Target, a bacterial YCII-related domain-containing protein: MFVLILKYVASIEKIDELIPAHRQFLDKYYLRNKFICSGAQVPRTGGIILCNANDKEEVKQIIAEDPFYIFKVAKYDILEFIPSKYAPDFESFI

Starting binder, a 118-residue nanobody (VHH): QVQLVESGGGLVQAGGSLRLSCAASGSTFNINYMGWYRQAPGKERELVAAILSDTGRTYYADSVKGRFTISRDNAKNTVYLQMNSLKPEDTAVYYCAANVEDEESNYWGQGTQVTVSS

A model of the two together, with the target as the first chain:
Amino acid sequence: MFVLILKYVASIEKIDELIPAHRQFLDKYYLRNKFICSGAQVPRTGGIILCNANDKEEVKQIIAEDPFYIFKVAKYDILEFIPSKYAPDFESFI
Amino acid sequence: QVQLVESGGGLVQAGGSLRLSCAASGSTFNINYMGWYRQAPGKERELVAAILSDTGRTYYADSVKGRFTISRDNAKNTVYLQMNSLKPEDTAVYYCAANVEDEESNYWGQGTQVTVSS
């Protein structure tokens, strides 16, 4: 399971101009059952995506489609973990 | 400073084609990408297509893939949007945009109206 950490490296105004395109990218991977949860960080310095792709190479391919990555307004960190303990209802996402 | 001038908008029947042009002038050296946004009444402005200055890589919104083509003429500092198989939902004001490195905001053209009738 993967945690994708986005760090904004452009102004919030430039980020906002790409948000509709970024949401379309998110919707695509929610529909494909790759994304579980996502949102803005607090304070708004970036975003977080919880992702259950097959492997890190698939995660990199998914990231390459994000307008925030394509137009270089955010950088991604990929954290992989093994969910060894979780709330019962979360089992369907593993 | 960068100035952007769009042309090529108009009224067209569904299934028709239009070609938009955007000429860039001024200090164009630090443009990271140029692109086309559109805004329909009561809707937020959305990116339609873009071309990266460094690689020439193109991006398209899913709603226009296979129908729209962005291209660049480096000698003229001009980008083009070829719009084929137009649909009524493509009706919007189309804005050329330039993303300049180390600038807080994009530069924008005046906008050109595209109207697609059924």
């Amino acid at each position: 399971m993967f945690v994708l950490i986005l760090k904004y490296v452009a102004s919030i105004e430039k980020i906002d101009e790409l948000i509709p395109a970024h949401r379309q990218f998110l919707d695509k991977y929610y529909l494909r059952n790759k994304f579980i949860c996502s949102g803005a960080q607090v304070p708004r310095t970036g975003g977080i995506i919880l992702c259950n792709a097959n492997d890190k190479e698939e995660v990199k391919q998914i990231i390459a489609e994000d307008p925030f990555y394509i137009f270089k307004v955010a950088k991604y960190d990929i954290l992989e973990f093994i969910p060894s303990k979780y709330a019962p209802d979360f089992e369907s996402f593993i | 400073q960068v100035q952007l001038v769009e042309s090529g908008g108009g009224l067209v029947q569904a299934g028709g084609s239009l070609r938009l042009s955007c000429a860039a002038s001024g200090s164009t050296f630090n443009i990271n990408y140029m692109g086309w946004y559109r805004q329909a009444p009561g809707k937020e402005r959305e990116l339609v297509a873009a071309i990266l200055s460094d690689t020439g890589r193109t991006y398209y919104a899913d709603s226009v893939k296979g129908r729209f083509t962005i291209s660049r003429d480096n000698a003229k500092n001009t980008v083009y949007l070829q719009m084929n198989s137009l649909k009524p939902e493509d009706t919007a004001v189309y804005y050329c945009a330039a993303n300049v490195e180390d600038e807080e905001s994009n530069y924008w053209g005046q906008g050109t109206q595209v109207t697609v009738s059924s």

Residues are numbered sequentially along each chain, without an antibody numbering scheme. The site on the target was mostly helical. One stretch offered the charged Glu13, Lys14, Glu17 and Arg23 alongside Leu18, Pro20, Ala21 and Gln24. Another offered a nonpolar patch of Ala64, Pro67, Ile70 and Phe71. Loop residues Ser11, Lys72 and Val73 completed the site.

In the starting nanobody, CDR1, CDR2 and framework residue Leu47 gathered around target Phe71. CDR3 hydrogen-bonded to target Ser11, Glu13 and Lys14, while other framework residues met target Glu17, Pro20 and Arg23. All structures and binding effects described here come from computation and were not measured. Each variant was built on the current lead, the best design up to that point, and compared with it.

## Variant 1: p.Tyr59Trp

The CDR2 mutation p.Tyr59Trp increased predicted affinity and became the current lead. Tyrosine had rested against target Pro67, Ile70 and Phe71. Tryptophan kept Pro67 and Phe71 and exchanged Ile70 for Ala21, so its broader ring spanned both helical stretches. Binder Asp62 also gained packing and hydrogen bonds with target Gln24. Wider nonpolar coverage and these polar contacts may both have helped.

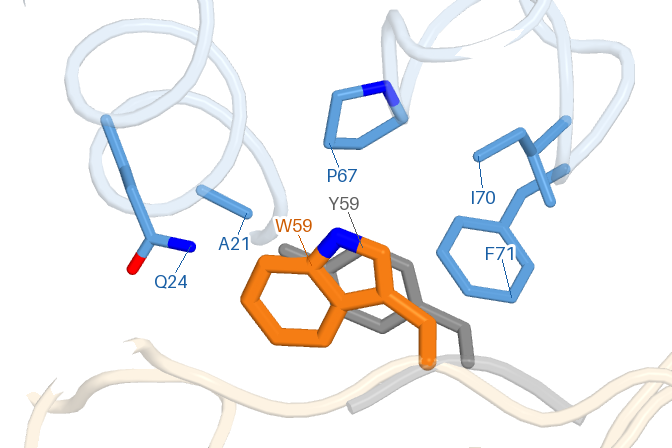
Close-up of p.Tyr59Trp, with the old side chain gray, the new one orange, and target Ala21, Gln24, Pro67, Ile70 and Phe71 blue. Only one of the repeated predictions is pictured each time, with dashes for its possible hydrogen bonds; the text counts only contacts that most of the models share.

## Variant 2: p.Trp59Met

At the same position, p.Trp59Met was predicted to impair binding severely, so Trp59 stayed. The ring had covered target Ala21, Pro67 and Phe71, whereas the methionine variant could not be placed reliably on the target. Methionine is hydrophobic too, but a thin, flexible chain is probably a poor substitute for a rigid aromatic face.

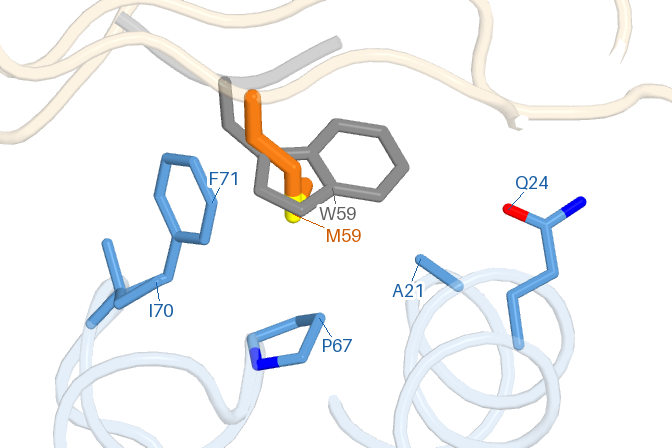
The mutation p.Trp59Met beside target Ala21, Gln24, Pro67, Ile70 and Phe71.

## Variant 3: p.Arg57Phe

With p.Arg57Phe in CDR2, predicted affinity was essentially unchanged, and the current lead was kept. Arginine had hydrogen-bonded to the backbone of target Ala64 and leaned on Ile70. Phenylalanine retained only the Ile70 contact, while binder Glu46 picked up packing with target Pro20. Either the hydrogen bond was worth little or the other changes offset its loss.

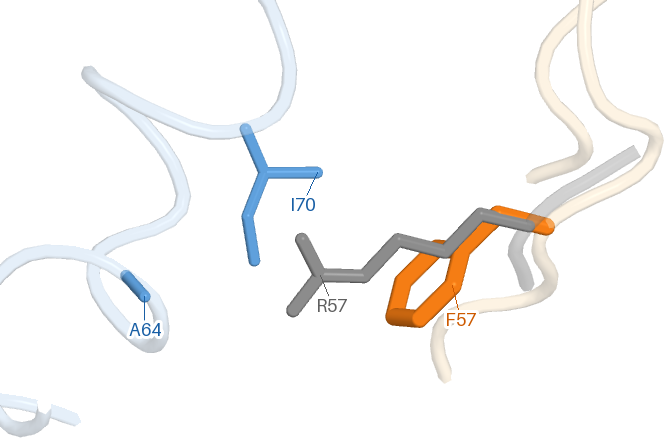
View of p.Arg57Phe with target Ala64 and Ile70.

## Variant 4: p.Ser105Asp

Predicted affinity fell sharply with p.Ser105Asp in CDR3, and the mutation was dropped. Serine had hydrogen-bonded to target Glu13, but aspartate put a negative charge beside that carboxylate, making repulsion the likely cause. Farther away, binder Glu44 lost both its packing with target Pro20 and its salt bridge to Arg23.

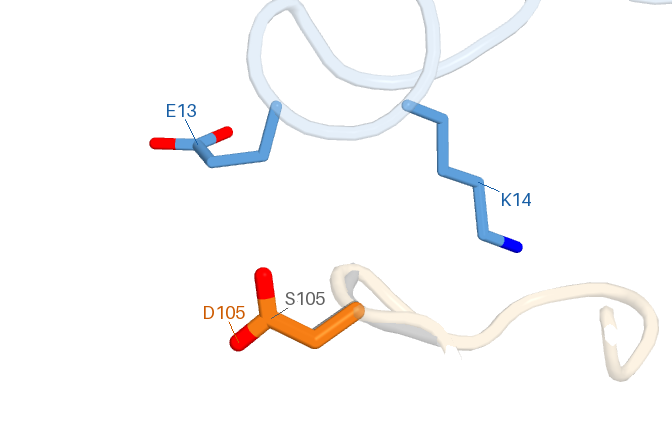
The mutation p.Ser105Asp next to target Glu13 and Lys14.

## Variant 5: p.Ser105Gly

Removing the side chain with p.Ser105Gly decreased predicted affinity, so Ser105 remained. The hydrogen bond to target Glu13 disappeared, and glycine only grazed Glu13 and Lys14. New packing between binder Asn99 and target Lys14 did not make up the difference. Glycine also loosens a backbone, which may have left CDR3 less well organized.

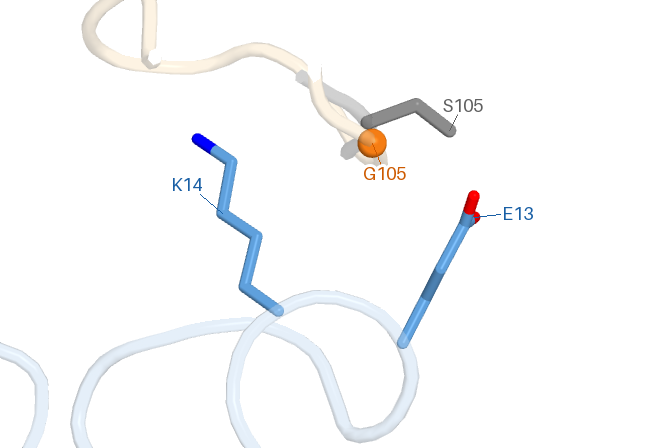
Close-up of p.Ser105Gly with target Glu13 and Lys14.

## Variant 6: p.Glu104Asp

Shortening a CDR3 acid with p.Glu104Asp made little difference to predicted binding and was not carried forward. Both residues hydrogen-bonded to target Ser11 through the binder's backbone, and aspartate added some packing there. Since the charge and the main-chain bond were preserved, side-chain length apparently mattered little.

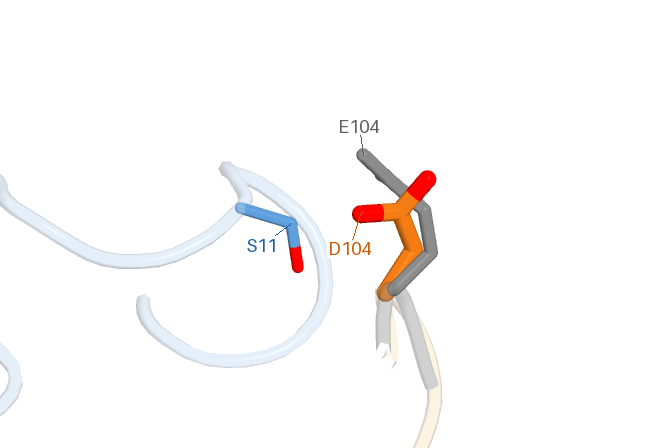
The mutation p.Glu104Asp alongside target Ser11.

## Variant 7: p.Trp59Ser

Back in CDR2, p.Trp59Ser caused a large decrease in predicted affinity and was set aside. No trustworthy binding arrangement emerged. A small polar serine would be expected to leave target Ala21, Pro67 and Phe71 without the cover that tryptophan had provided.

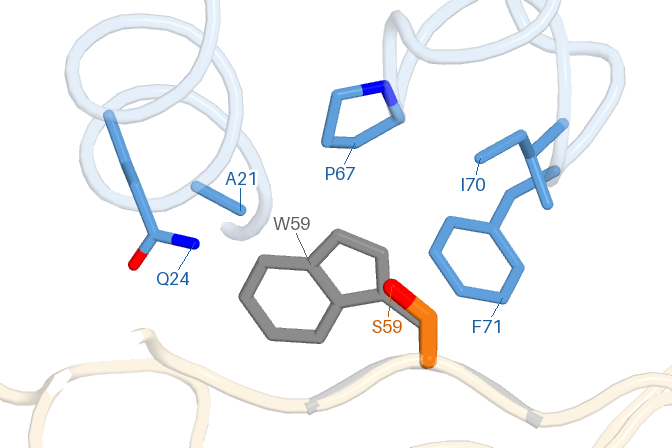
The p.Trp59Ser variant laid onto the earlier design's pose, with target Ala21, Gln24, Pro67, Ile70 and Phe71.

## Variant 8: p.Leu52Phe

The CDR2 mutation p.Leu52Phe was predicted to improve binding and joined Trp59 in the current lead. Leucine had contacted target Phe71, while phenylalanine reached Ile70 as well. Binder Trp59 also settled against target Ile70, and binder Glu46 gained packing with target Pro20 and a hydrogen bond to Gln24.

In exchange, binder Asp54 lost its salt bridge to target Lys72, and binder Arg57 gave up its hydrogen bond to target Ala64 and its packing with Ile70. Fuller aromatic coverage of the nonpolar patch plausibly outweighed those losses.

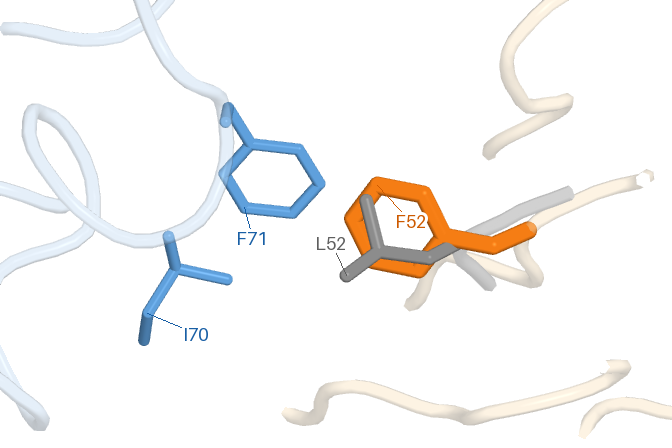
View of p.Leu52Phe with target Ile70 and Phe71.

## Variant 9: p.Tyr33Ala

In CDR1, p.Tyr33Ala strongly impaired predicted binding, leaving the current lead as it was. Tyrosine had sat against target Phe71, and with alanine the position of the nanobody became uncertain. Removing the ring probably opened a gap in the binder surface surrounding Phe71.

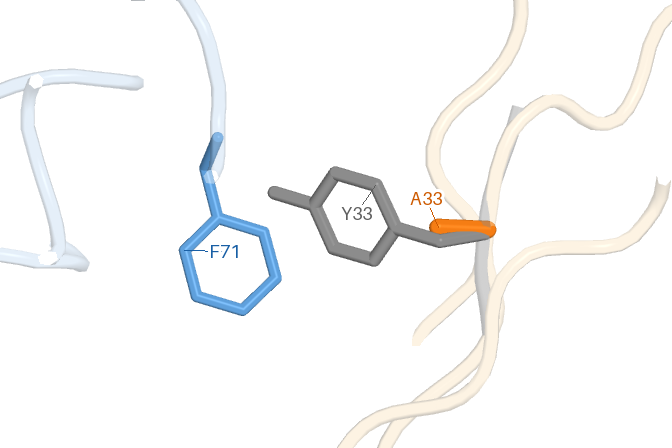
The p.Tyr33Ala variant overlaid on the earlier design's pose, with target Phe71.

## Variant 10: p.Asn106Trp

The CDR3 mutation p.Asn106Trp lowered predicted affinity substantially and was discarded. Asparagine had only brushed target Lys14 and Glu17, whereas tryptophan pressed against both and against Leu18. Binder Tyr37 gained a hydrogen bond to the backbone of target Glu17, but binder Glu46 lost its contacts with target Pro20 and Gln24. These contacts do not readily explain so large a drop, though a bulky ring may be ill suited to charged surroundings.

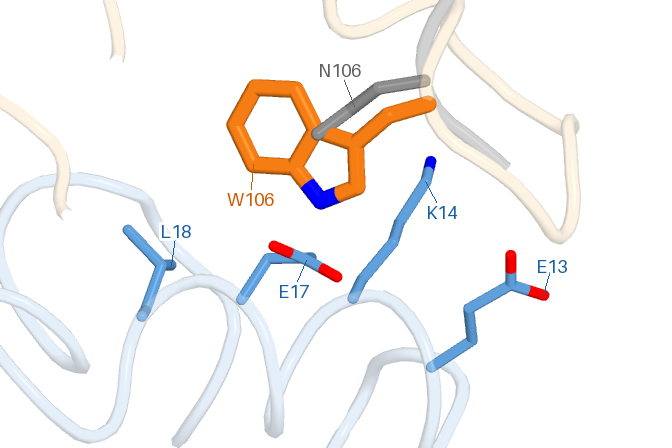
Close-up of p.Asn106Trp with target Glu13, Lys14, Glu17 and Leu18.

## Variant 11: p.Asn106Arg

At the same position, p.Asn106Arg raised predicted affinity and was added to the current lead. Where asparagine had made only glancing contact, arginine formed a salt bridge with target Glu17, hydrogen-bonded to the backbone of Lys14, and lay against Lys14 and Leu18. Binder Asn99 also gained a hydrogen bond to target Lys14. Arginine seems to suit this mixed surface because its stem can pack while its positive tip finds polar partners.

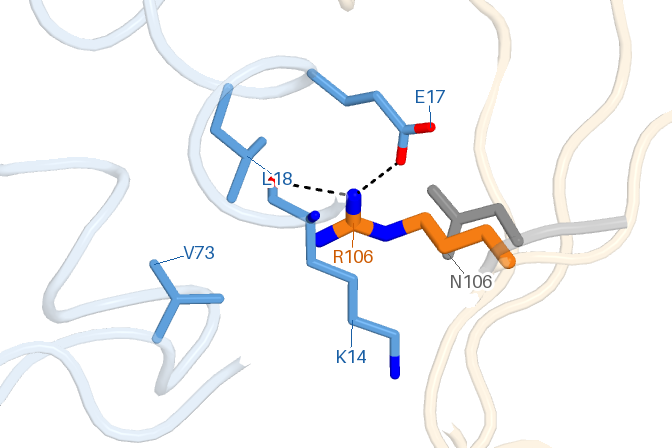
The mutation p.Asn106Arg among target Lys14, Glu17, Leu18 and Val73.

## Variant 12: p.Val100Leu

A steep decline in predicted affinity followed p.Val100Leu in CDR3, so valine was retained. Val100 had hydrogen-bonded to target Lys14 through its own backbone, and the leucine variant yielded no dependable model of the complex. Leucine could in principle make the same bond, so the contacts leave this unexplained. Valine's compact, beta-branched shape may help hold the loop in place.

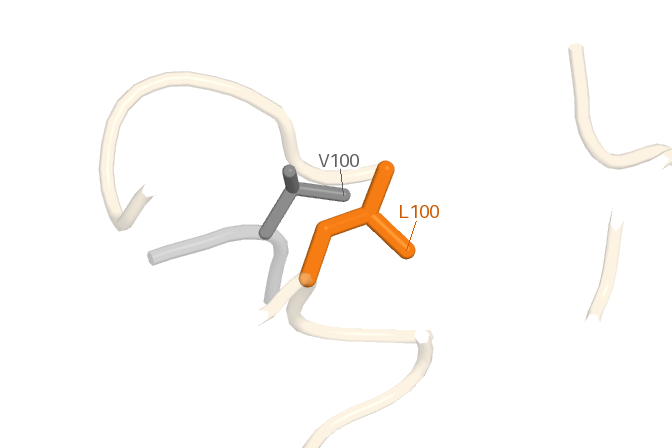
Close-up of p.Val100Leu, with no target residue near enough to be drawn.

## Variant 13: p.Arg57Thr

Predicted binding stayed about level with p.Arg57Thr in CDR2, and the current lead did not change. By now arginine was only skimming target Ala64 and Ile70, and threonine made no consistent contact at all. Together with the phenylalanine variant, this suggested that position 57 contributed little.

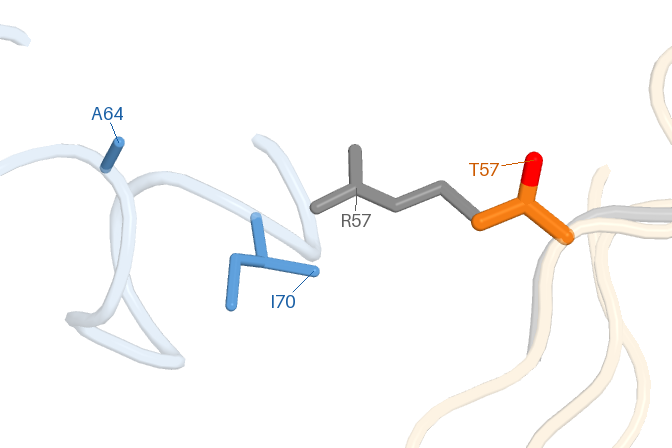
View of p.Arg57Thr with target Ala64 and Ile70.

## Variant 14: p.Arg106Glu

Reversing a CDR3 charge with p.Arg106Glu was predicted to impair binding greatly, and Arg106 stayed. Arginine had engaged target Lys14, Glu17 and Leu18, but the glutamate variant had no well-defined placement. Glutamate could neither pair with Glu17 nor donate a hydrogen bond to the Lys14 backbone, and it would probably be repelled by Glu17.

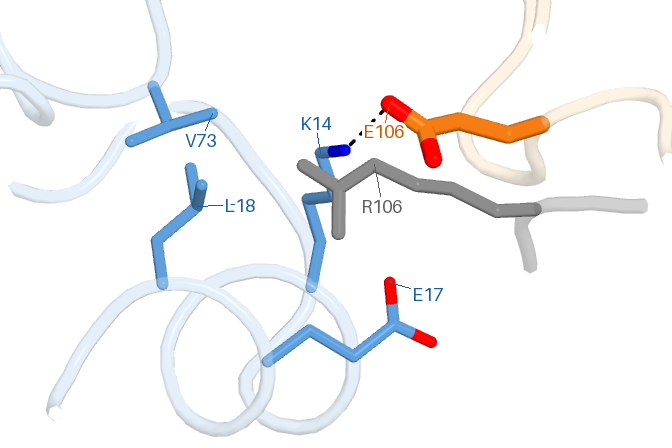
The mutation p.Arg106Glu beside target Lys14, Glu17, Leu18 and Val73.

## Variant 15: p.Ser105Asn

The CDR3 mutation p.Ser105Asn had no appreciable effect on predicted affinity and was not adopted. Asparagine lost serine's hydrogen bond to target Glu13 and made only faint contact with Glu13 and Lys14. That bond therefore looked dispensable. Glycine's cost more likely came from flexibility or the missing side chain, and aspartate's from its charge, since the similarly sized asparagine was tolerated.

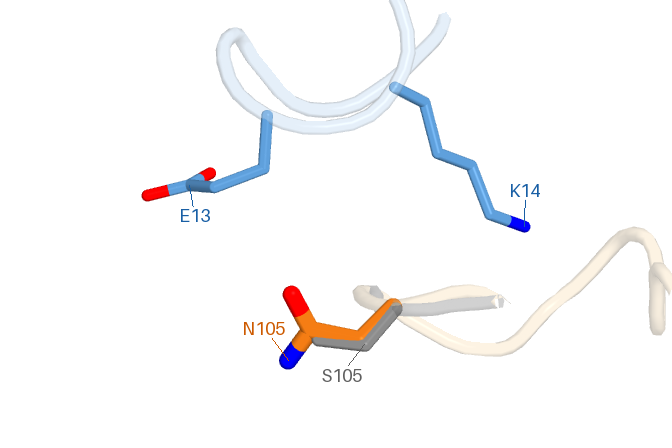
Close-up of p.Ser105Asn with target Glu13 and Lys14.

## Variant 16: p.Arg106His

With p.Arg106His, predicted affinity decreased, and the current lead kept its arginine. Histidine packed against target Glu17 but lost the salt bridge and the contacts with Lys14 and Leu18. Binder Arg45 formed a salt bridge to target Glu17 instead, while binder Asn99 lost its bond to target Lys14 and binder Glu104 came near the like-charged target Glu13. Shorter and mostly neutral, histidine presumably lacked arginine's reach and charge.

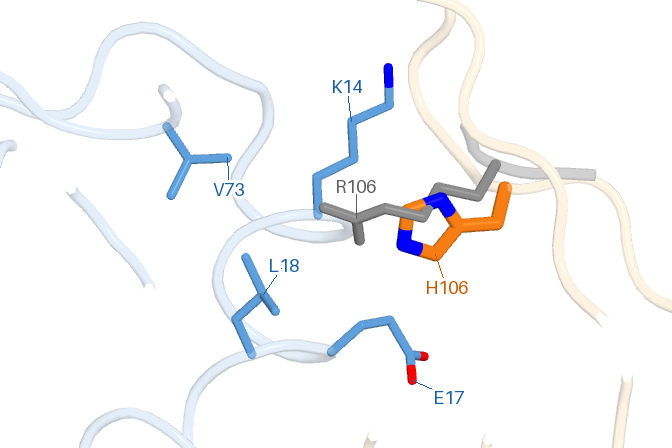
View of p.Arg106His with target Lys14, Glu17, Leu18 and Val73.

## Variant 17: p.Glu101Asp

The CDR3 mutation p.Glu101Asp weakened predicted binding and was left out. Glutamate had lightly touched target Lys14 and Lys72, and aspartate stayed near only Lys14. Target Leu18 also lost its packing with binder Arg106 and met binder Leu47 instead. The longer acid may have sat better between the lysines, although such marginal contacts make that explanation tentative.

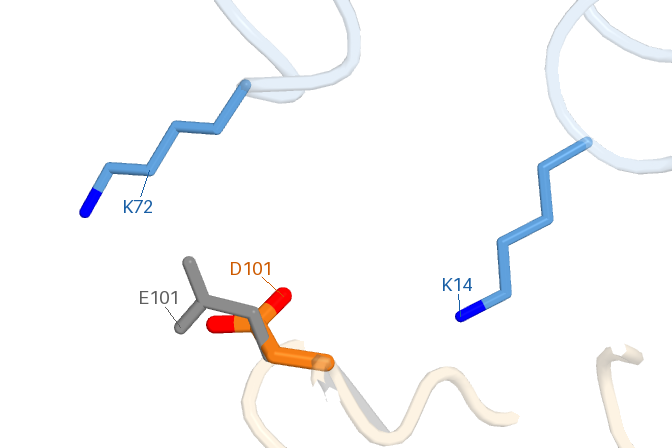
The mutation p.Glu101Asp with target Lys14 and Lys72.

## Variant 18: p.Trp59Leu

In CDR2, p.Trp59Leu brought a major loss of predicted affinity, so tryptophan remained. Trp59 had been covering target Ala21, Pro67, Ile70 and Phe71, whereas the leucine variant produced no convincing complex. As with methionine, hydrophobicity alone appeared insufficient, since only tyrosine and tryptophan had supported a stable arrangement here.

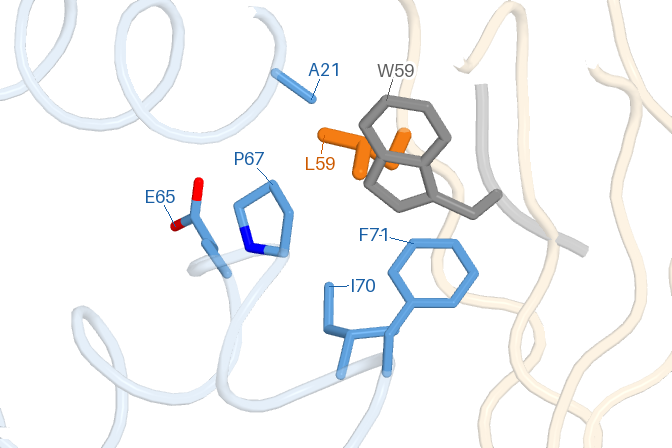
Close-up of p.Trp59Leu with target Ala21, Glu65, Pro67, Ile70 and Phe71.

## Variant 19: p.Tyr33Met

The CDR1 mutation p.Tyr33Met sharply reduced predicted affinity and was not kept. Tyrosine had rested on target Phe71, and with methionine the nanobody could not be positioned with confidence. Neither a small nor a long nonpolar side chain had replaced tyrosine, pointing to a need for its ring, though a role for its hydroxyl was not excluded.

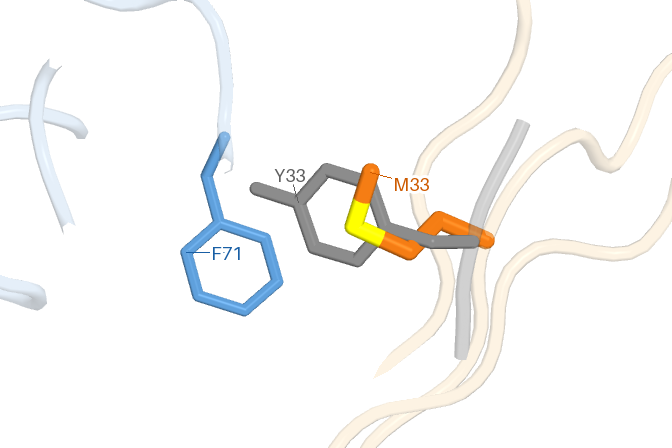
The p.Tyr33Met variant superimposed on the earlier design's pose, with target Phe71.

## The resulting design and what the target wants

The best design combined p.Leu52Phe, p.Tyr59Trp and p.Asn106Arg. It was predicted to bind far better than the starting nanobody, and its interface was modelled with confidence.

Final sequence: QVQLVESGGGLVQAGGSLRLSCAASGSTFNINYMGWYRQAPGKERELVAAIFSDTGRTWYADSVKGRFTISRDNAKNTVYLQMNSLKPEDTAVYYCAANVEDEESRYWGQGTQVTVSS

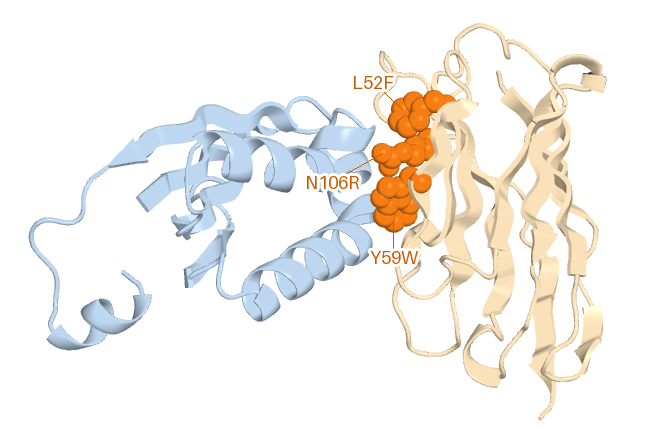
The whole final complex, with the target pale blue, the binder pale orange, and the side chains that differ from the start as orange spheres.

The predictions favored an aromatic cluster around target Phe71. Binder Tyr33, Phe52 and Trp59 supplied it, flanked by Leu47 and Ala50. Phe52 extended the cover to target Ile70, and Trp59 spanned target Ala21, Pro67 and Ile70. Every nonaromatic replacement tried at binder positions 33 and 59 was strongly disfavored.

Along target Glu13 to Leu18, the predictions favored matched charge and a preserved CDR3. Binder position 106 did best with a long, positive arginine facing target Glu17, and position 105 accepted neutral, polar serine or asparagine. Binder Val100, Glu103 and Glu104 made backbone hydrogen bonds to target Lys14 or Ser11, and even conservative changes to Val100 and Glu101 were costly. Framework Tyr37, Glu44, Glu46 and Trp108 added contacts along target Glu17 to Gln24, but were never mutated.

Binder position 57 tolerated quite different side chains, and position 104 accepted either acid. Beyond losing the aromatic rings, the predictions argued against acids at binder positions 105 and 106, glycine at 105, and tryptophan or histidine in place of Arg106.